Antibody variants against Drosophila translation machinery-associated protein 16 homolog

An isoleucine in a helix, flanked by lysines and a glycine, marked the site studied on translation machinery-associated protein 16 homolog from Drosophila melanogaster. The binder was an antibody Fv, with its heavy and light chains each numbered sequentially as shown. All structures and effects reported here came from a structural model and remain plausible predictions that no experiment has checked.

Target sequence: MTNLRKELEKCKHPNSRKTKALGKKARRQNNKHKVRLGHAIKSNITGEKLSWFLGQIDEGRTEPLRPQELEDLIELYFTRFDEELEQINLKQSIGKHRANQHAARKDVITMTLEKERNEFRTGGLELMNLCDPLKLKMLRDWDGSALSVQHLKLDLVSYNMLQRLKEQSKKKETSEQMET

Starting design: VH: EVQLVETGGGVVQPGRSLRLSCAASGFTFSSMSMHWVRQAPGKGLEWYAVISYDGSNKYYARSVKGRFTISRDNSKNTLYLQMNSLRAEDTAVYYCAKKLHTQGMDVWGQGTTVTVSS VL: DVVMTQSPLSLSVTLGQPASISCRSSQSLVPADGNTSLNWFQQRPGQSPRRLLYEVSNRDSGVPDRFSGSGSGTDFTLKISRVEADDVGVYYCMQGTRYPYTFGQGTKLEIK

Structure prediction before any mutation:
Amino acid sequence: MTNLRKELEKCKHPNSRKTKALGKKARRQNNKHKVRLGHAIKSNITGEKLSWFLGQIDEGRTEPLRPQELEDLIELYFTRFDEELEQINLKQSIGKHRANQHAARKDVITMTLEKERNEFRTGGLELMNLCDPLKLKMLRDWDGSALSVQHLKLDLVSYNMLQRLKEQSKKKETSEQMET
Amino acid sequence: EVQLVETGGGVVQPGRSLRLSCAASGFTFSSMSMHWVRQAPGKGLEWYAVISYDGSNKYYARSVKGRFTISRDNSKNTLYLQMNSLRAEDTAVYYCAKKLHTQGMDVWGQGTTVTVSS
Amino acid sequence: DVVMTQSPLSLSVTLGQPASISCRSSQSLVPADGNTSLNWFQQRPGQSPRRLLYEVSNRDSGVPDRFSGSGSGTDFTLKISRVEADDVGVYYCMQGTRYPYTFGQGTKLEIK
Repeated sequence: MTNLRKELEKCKHPNSRKTKALGKKARRQNNKHKVRLGHAIKSNITGEKLSWFLGQIDEGRTEPLRPQELEDLIELYFTRFDEELEQINLKQSIGKHRANQHAARKDVITMTLEKERNEFRTGGLELMNLCDPLKLKMLRDWDGSALSVQHLKLDLVSYNMLQRLKEQSKKKETSEQMET
Repeated sequence: EVQLVETGGGVVQPGRSLRLSCAASGFTFSSMSMHWVRQAPGKGLEWYAVISYDGSNKYYARSVKGRFTISRDNSKNTLYLQMNSLRAEDTAVYYCAKKLHTQGMDVWGQGTTVTVSS
Repeated sequence: DVVMTQSPLSLSVTLGQPASISCRSSQSLVPADGNTSLNWFQQRPGQSPRRLLYEVSNRDSGVPDRFSGSGSGTDFTLKISRVEADDVGVYYCMQGTRYPYTFGQGTKLEIK
């Protein structure tokens, strides 16, 4: 952008062939910048989410999560805004004519949580399936960088998927007990 | 002129109670949240309580929760602090303060001294 | 609770020289909307606190322009461009972004 902008500033003949070509080049670079910014924002959001889940797992733990443990972690993730919401609600009640203080932020939080809960109950949240030992190892090996997050192969983790995994675990336990 | 004047301080024994008052003038008292801040001898400032403009909501620092009660009477332009089960560590100068919106505590009283000792 | 840390805790300055006081918060004071509620108070010997600055850099009424505030996020600074005799006292930063409100430890300013 800087070098292209400097070249455009050197062009003093607005309808010249060179000036028109530089104008097209500048528009293409601006579009690439918008796409690159969009990818960077998505990578940062995903990276923060994965870091949150990694931070909930004891550093000494090597076994994968049981399906109920992952479900409990996901429900805990949905409460991550509780302290912020308490602060917003308190501020709205303390001052006169402050019922709309931070209303836009409160709406964003509410919509985000509603969307995430619906995704979990339908097609699944975009996460790593920490019930899979390979996925847990991949998450632990991740350097925490948003630049490298796109190399992680994410899964869709749904409520129904977790219930199915619980039933599979119960069937294996019952079979082992009966063989004894 | 905006003015806050605290009264009700004194020397009391541990376990006793005191009630502080803060008389307000020069502004619309019923439109402002009111706060209590204290300062132990030779120490820094500690915020510990707020009451909403209409008295409907209150928030306390953990150190005083359950022992202190903030209240207000908007018809008398007066803020109150009821202090129960006083301890030696409650010895301090107690200030009331008003807050203009999000701008921090812009006006402070002169303070009233509470001494808790045997 | 947000912890506010001031440095230095004591500052001895020659008349007419500048002074600078740092305030650091344990978490960002940038709100979701509105302005950062980072405030500075001066307490002269034997007096109640007086607000100097609000919302980082805004001077209160009657505060000389030799007092200035700056910073963002977690790092904030109070500067006095030329210290005068009347500046003796203790200076506190305070965050009002989250309940409970919290103060720094205070910085005692003395004249050499």

At the start, heavy Val50 and Ser52 in CDR-H2 lay against target Ile94, and heavy Tyr53 formed a backbone-to-backbone hydrogen bond with it. Heavy Asn57 and Tyr59 met target Ser93 and Leu90, while heavy His101 bonded to target Arg98. On the light chain, CDR-L3 reached target Gln87, Leu90 and Lys91, and CDR-L1 reached target His102 and Arg105. Each step was made on the working design, the best variant up to that point, and compared with it.

1. The first step paired heavy Gln103His in CDR-H3 with light Arg98Ser in CDR-L3. The glutamine had no consistent contact with the target, and the arginine rested against target Gln87. The variant was expected to be a weaker binder and was set aside. It could not be placed reliably on the target, so its contacts were unknown. Shortening the arginine may have removed useful packing, but either swap could have been responsible.

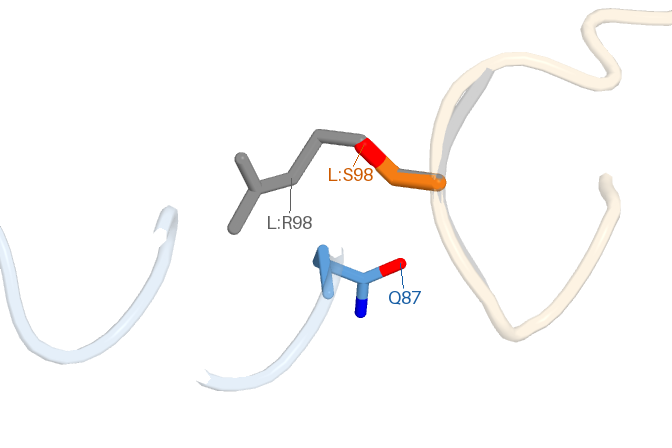
Light Arg98Ser is shown with target Gln87, with the old side chain in gray, the new one in orange and the target in blue. Only one of the repeated predictions is pictured each time, with dashes for its possible hydrogen bonds; only those that persist from model to model count as bonds in the text.

2. Heavy Ser31Trp in CDR-H1 was combined with heavy Tyr53Asn in CDR-H2. The serine only grazed target Lys96, whereas the tyrosine covered target Gly95 and Lys96 in addition to its backbone bond with Ile94. Together the swaps were predicted to destabilize the complex, and neither was kept. No dependable binding geometry emerged. Loss of the aromatic surface and crowding by the tryptophan were both possible causes.

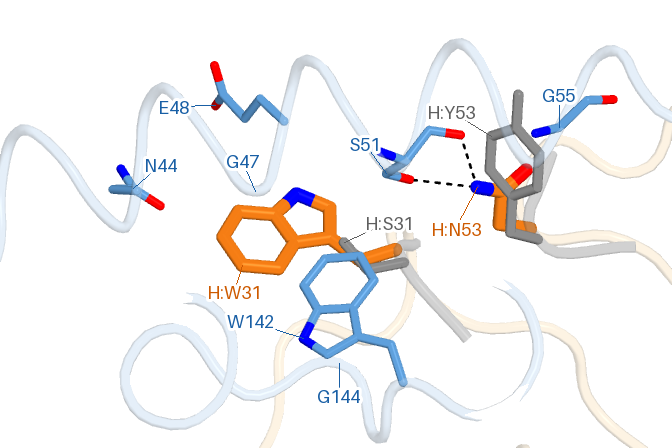
Heavy Ser31Trp and Tyr53Asn are shown with target residues including Asn44, Glu48, Ser51 and Trp142.

3. Heavy Ser52Val changed a small CDR-H2 residue that lay against target Ile94. A weaker binder was expected, so the serine stayed. The variant's position on the target was uncertain. Although valine would seem a natural partner for isoleucine, its branched side chain may have been too wide here, or the loop may have needed the serine hydroxyl.

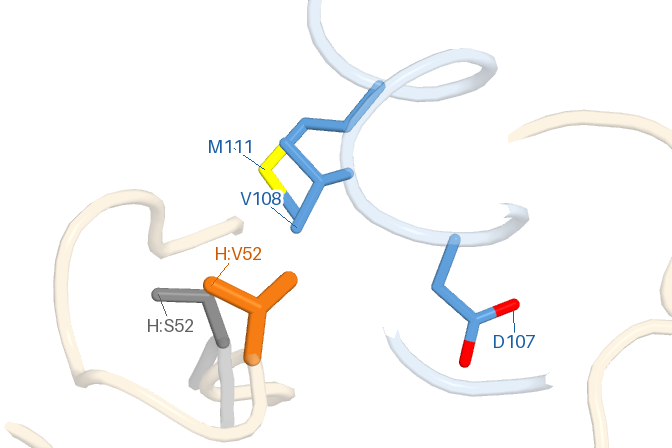
Heavy Ser52Val is shown with target Asp107, Val108 and Met111.

4. Heavy Met32Tyr in CDR-H1 and heavy Gln103Glu in CDR-H3 replaced residues that had no lasting contact with the target. The pair was predicted to stabilize the complex and entered the working design. Heavy Tyr32 still made no regular contact, heavy Glu103 just brushed target Gln101, and heavy His101 lost its hydrogen bond and packing with target Arg98. These contacts did not explain the gain. A negative charge may have suited a site rich in lysine and arginine, but the swaps were not tested separately.

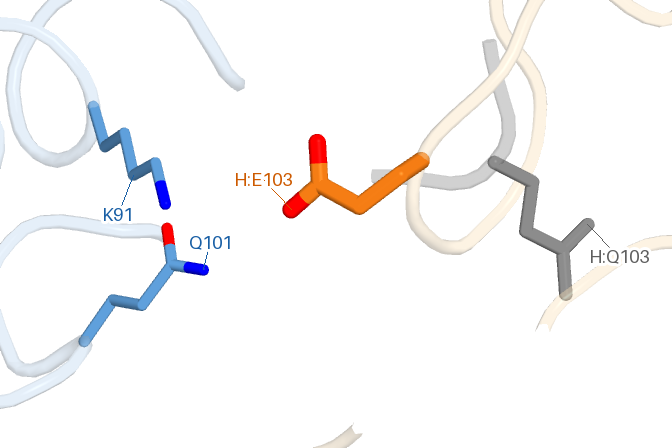
Heavy Gln103Glu is shown with target Lys91 and Gln101.

5. Light Asp33Lys reversed the charge of a CDR-L1 residue that lay against target His102 and hydrogen-bonded to it. This variant was expected to be a much weaker binder and was dropped. The model gave it no trustworthy placement. Lysine probably sacrificed the hydrogen bond while bringing a positive charge toward an already basic surface.

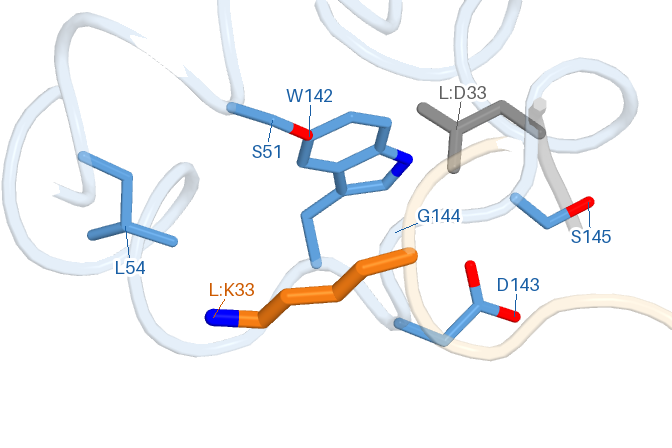
Light Asp33Lys is shown with target residues including Ser51, Leu54, Trp142 and Asp143.

6. Heavy Ser33Thr in CDR-H1 was tried with light Thr97Gln in CDR-L3. The serine sat against target Ile94, and the threonine's backbone hydrogen-bonded to target Lys91. The swaps were predicted to destabilize the complex severely, and the working design stood. New contacts could not be assigned with confidence. An added methyl group may have crowded target Ile94, or the glutamine may have disturbed the shape of CDR-L3.

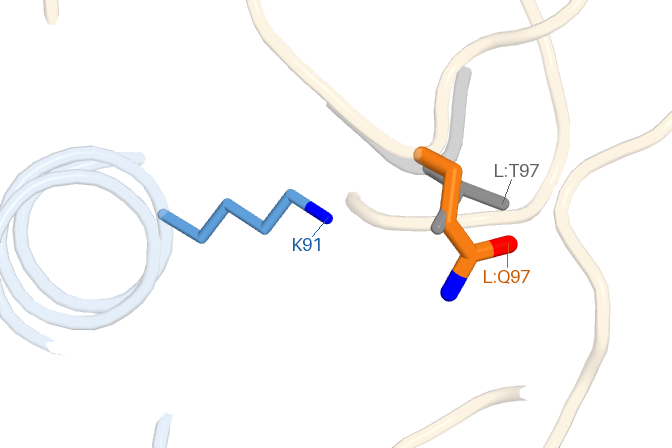
Light Thr97Gln is shown with target Lys91.

7. Heavy Ser33Ala revisited the serine beside target Ile94, together with heavy Ile51Thr at a CDR-H2 position that had no regular target contact. Predicted stability was essentially unchanged, and the swaps were not carried forward. Both new residues only skimmed target Ile94. Elsewhere, heavy Ser31 gained a hydrogen bond to target Lys96, and salt bridges joined heavy Glu103 to target Arg98 and light Arg98 to target Glu83. Looser packing at the target isoleucine may have offset these additions.

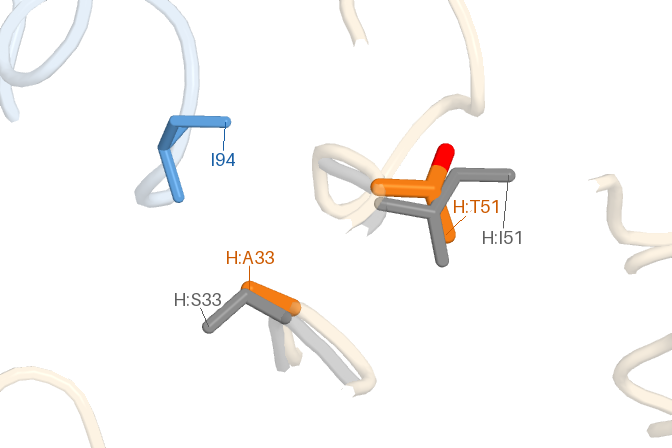
Heavy Ser33Ala and Ile51Thr are shown with target Ile94.

8. Light Asp33Thr put a neutral polar residue in place of the aspartate bonded to target His102. The expected result was a far weaker binder, and the aspartate was retained. No reliable arrangement of the complex was found. Since both threonine and lysine fared badly, repulsion of a positive charge could not be the whole explanation. The position probably depended on the charge or hydrogen-bonding geometry of the carboxylate.

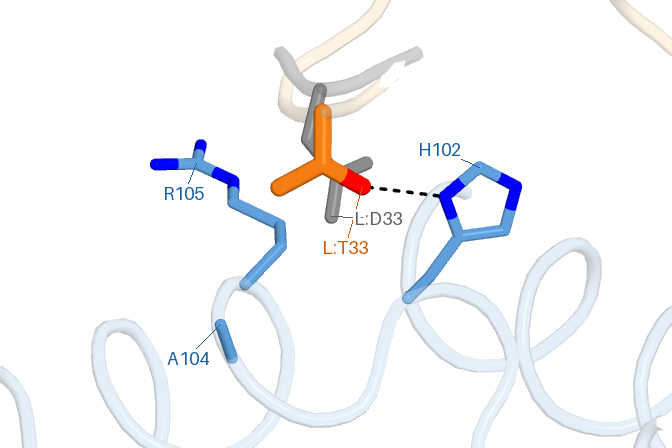
Light Asp33Thr is shown with target His102, Ala104 and Arg105.

9. Heavy Ser33Gly was paired with light Pro31Phe in CDR-L1. The serine touched target Ile94, while the proline had no steady partner on the target. These swaps were predicted to stabilize the complex, and both joined the working design. Heavy Gly33 formed a backbone-to-backbone hydrogen bond with target Ile94, and light Phe31 settled against target Gln87, Ile88 and His102. Heavy Ser31 gained packing and a main-chain hydrogen bond with target Lys96, while heavy Lys99 came close to the similarly charged target Arg98. Glycine may have let CDR-H1 approach the target backbone, although this step did not isolate its effect.

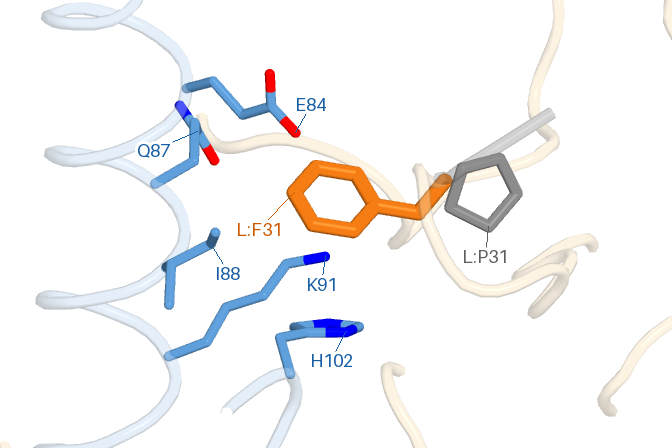
Light Pro31Phe is shown with target Glu84, Gln87, Ile88, Lys91 and His102.

10. Light Phe31Ser removed the ring that lay against target Gln87, Ile88 and His102. The variant was expected to bind about equally well, and the working design kept phenylalanine. The serine scarcely reached target His102, but light Asp33 gained a bond to that residue's backbone, and heavy Ser52 and Asn57 closed against target Ser93. The ring therefore seemed dispensable. The previous gain more likely arose from heavy Gly33, from removal of the light-chain proline, or from both.

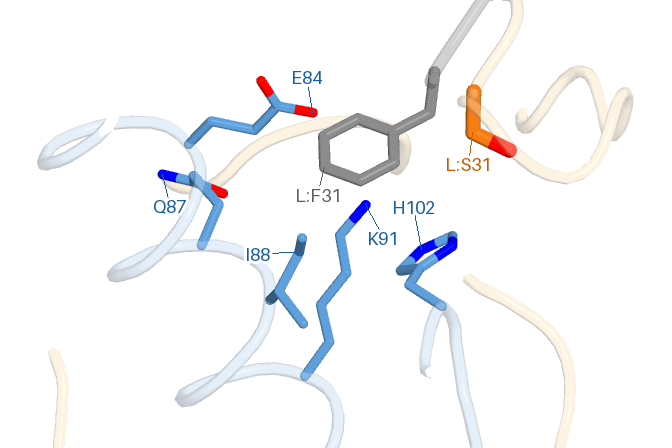
Light Phe31Ser is shown with target Glu84, Gln87, Ile88, Lys91 and His102.

11. Heavy Lys99Glu reversed the CDR-H3 charge that sat near target Arg98. No appreciable change in stability was predicted, and the swap was not adopted. The glutamate lay against target Arg98 and formed a salt bridge with it. A backbone hydrogen bond to that arginine passed from heavy His101 to heavy Thr102, while heavy Ser52 and light Tyr99 added packing with target Ser93 and Ile94, respectively. Complementary charge alone appeared insufficient, perhaps because holding a flexible glutamate in place carried a cost.

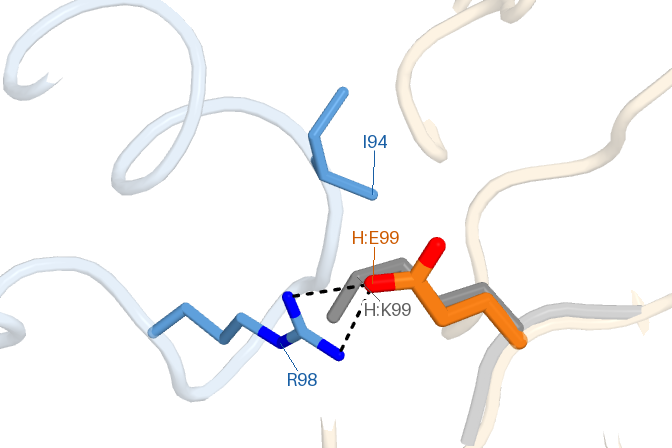
Heavy Lys99Glu is shown with target Ile94 and Arg98.

12. Heavy Lys99Asn replaced the same lysine near target Arg98 with a shorter, neutral amide. The variant was expected to be neither a stronger nor a weaker binder, so lysine remained. The asparagine rested on target Ile94 and hydrogen-bonded to target Arg98. Light Asn35 and Tyr99 gained packing with target His102 and Lys91, respectively. However, heavy His101 lost its backbone bond to target Arg98 and light Phe31 left target Gln87, which may have cancelled the benefit.

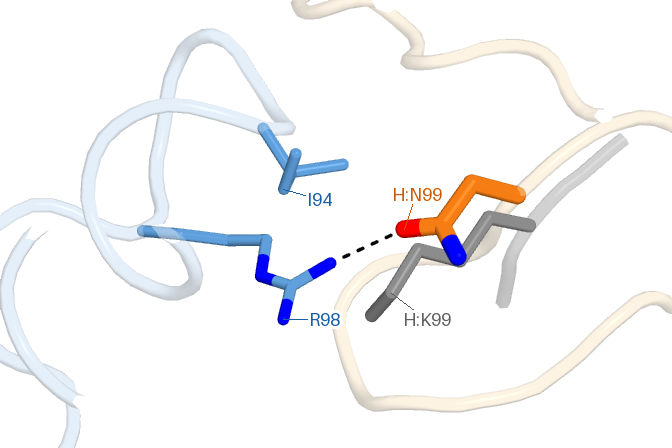
Heavy Lys99Asn is shown with target Ile94 and Arg98.

13. Heavy Lys99Asp exchanged the lysine near target Arg98 for a short acidic residue. This swap was predicted to stabilize the complex and became part of the working design. The aspartate both touched target Ile94 and formed a salt bridge with target Arg98. As with asparagine, light Tyr99 gained packing with target Lys91, and the same heavy His101 and light Phe31 contacts were lost. Aspartate probably benefited from combining the charge of glutamate with the compact fit of asparagine, neither of which had sufficed alone.

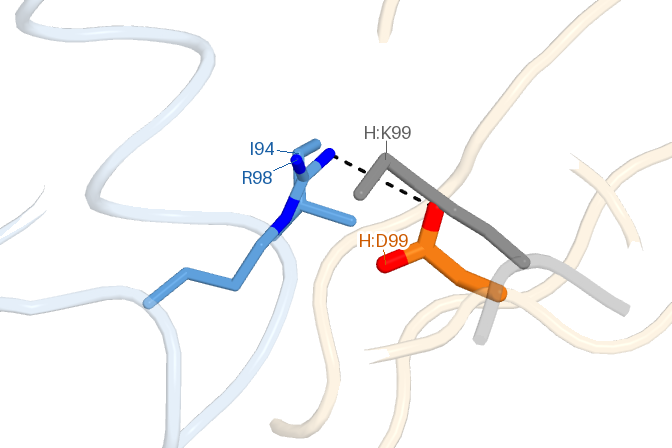
Heavy Lys99Asp is shown with target Ile94 and Arg98.

14. Heavy Tyr53Trp was combined with light Asn35Leu in CDR-L1. The tyrosine bonded to the backbone of target Ile94 and covered Gly95 and Lys96, and the asparagine made glancing contact with target His102. Expected binding stayed about level, and neither swap was kept. Both new residues reproduced the old contacts, and heavy Asn57 added packing with target Ser93. Either aromatic ring apparently served at heavy position 53, where the hydrogen bond came from the main chain.

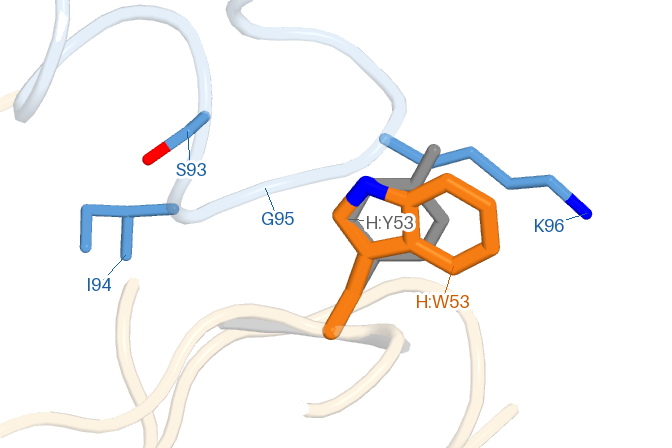
Heavy Tyr53Trp is shown with target Ser93, Ile94, Gly95 and Lys96.

The best design overall came from step 13 and carried heavy Met32Tyr, Ser33Gly, Lys99Asp and Gln103Glu with light Pro31Phe. It was expected to be a much stronger binder than the starting design, although its interface was modelled with only moderate confidence.

Final design: VH: EVQLVETGGGVVQPGRSLRLSCAASGFTFSSYGMHWVRQAPGKGLEWYAVISYDGSNKYYARSVKGRFTISRDNSKNTLYLQMNSLRAEDTAVYYCAKDLHTEGMDVWGQGTTVTVSS VL: DVVMTQSPLSLSVTLGQPASISCRSSQSLVFADGNTSLNWFQQRPGQSPRRLLYEVSNRDSGVPDRFSGSGSGTDFTLKISRVEADDVGVYYCMQGTRYPYTFGQGTKLEIK

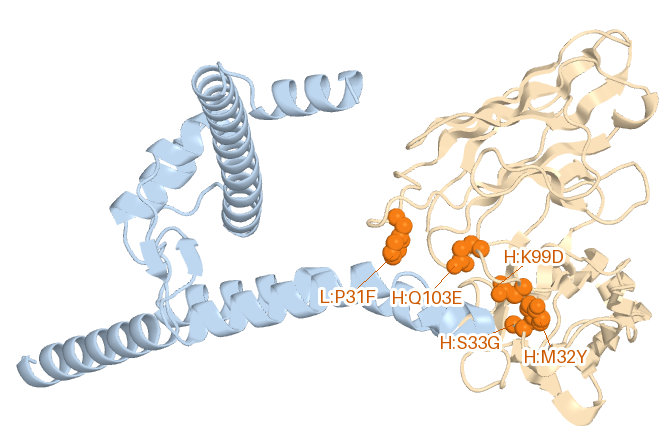
The final complex is shown with the target in pale blue, the binder in pale orange and the side chains that differ from the start as orange spheres.

The predictions favored a binder that fitted closely around target Ile94 and hydrogen-bonded to the backbone there and at Lys96, through the main chain of heavy Ser31, Gly33 and Tyr53. This arrangement went with glycine at heavy 33, serine at heavy 52 and an aromatic residue at heavy 53. Target Arg98 was best matched by acidic partners, namely a short aspartate at heavy 99 and, less certainly, heavy Glu103, which in the final model also reached target Lys91 and Gln101. Target His102 called for aspartate at light 33, while heavy Tyr59 and light Tyr99, neither of which was varied, covered target Leu90. The predictions argued against replacing light Asp33, leaving a positive charge beside target Arg98, or putting branched side chains at heavy 52 and possibly heavy 33. Larger hydrophobic side chains at light 31, light 35 and heavy 53 offered no clear predicted advantage.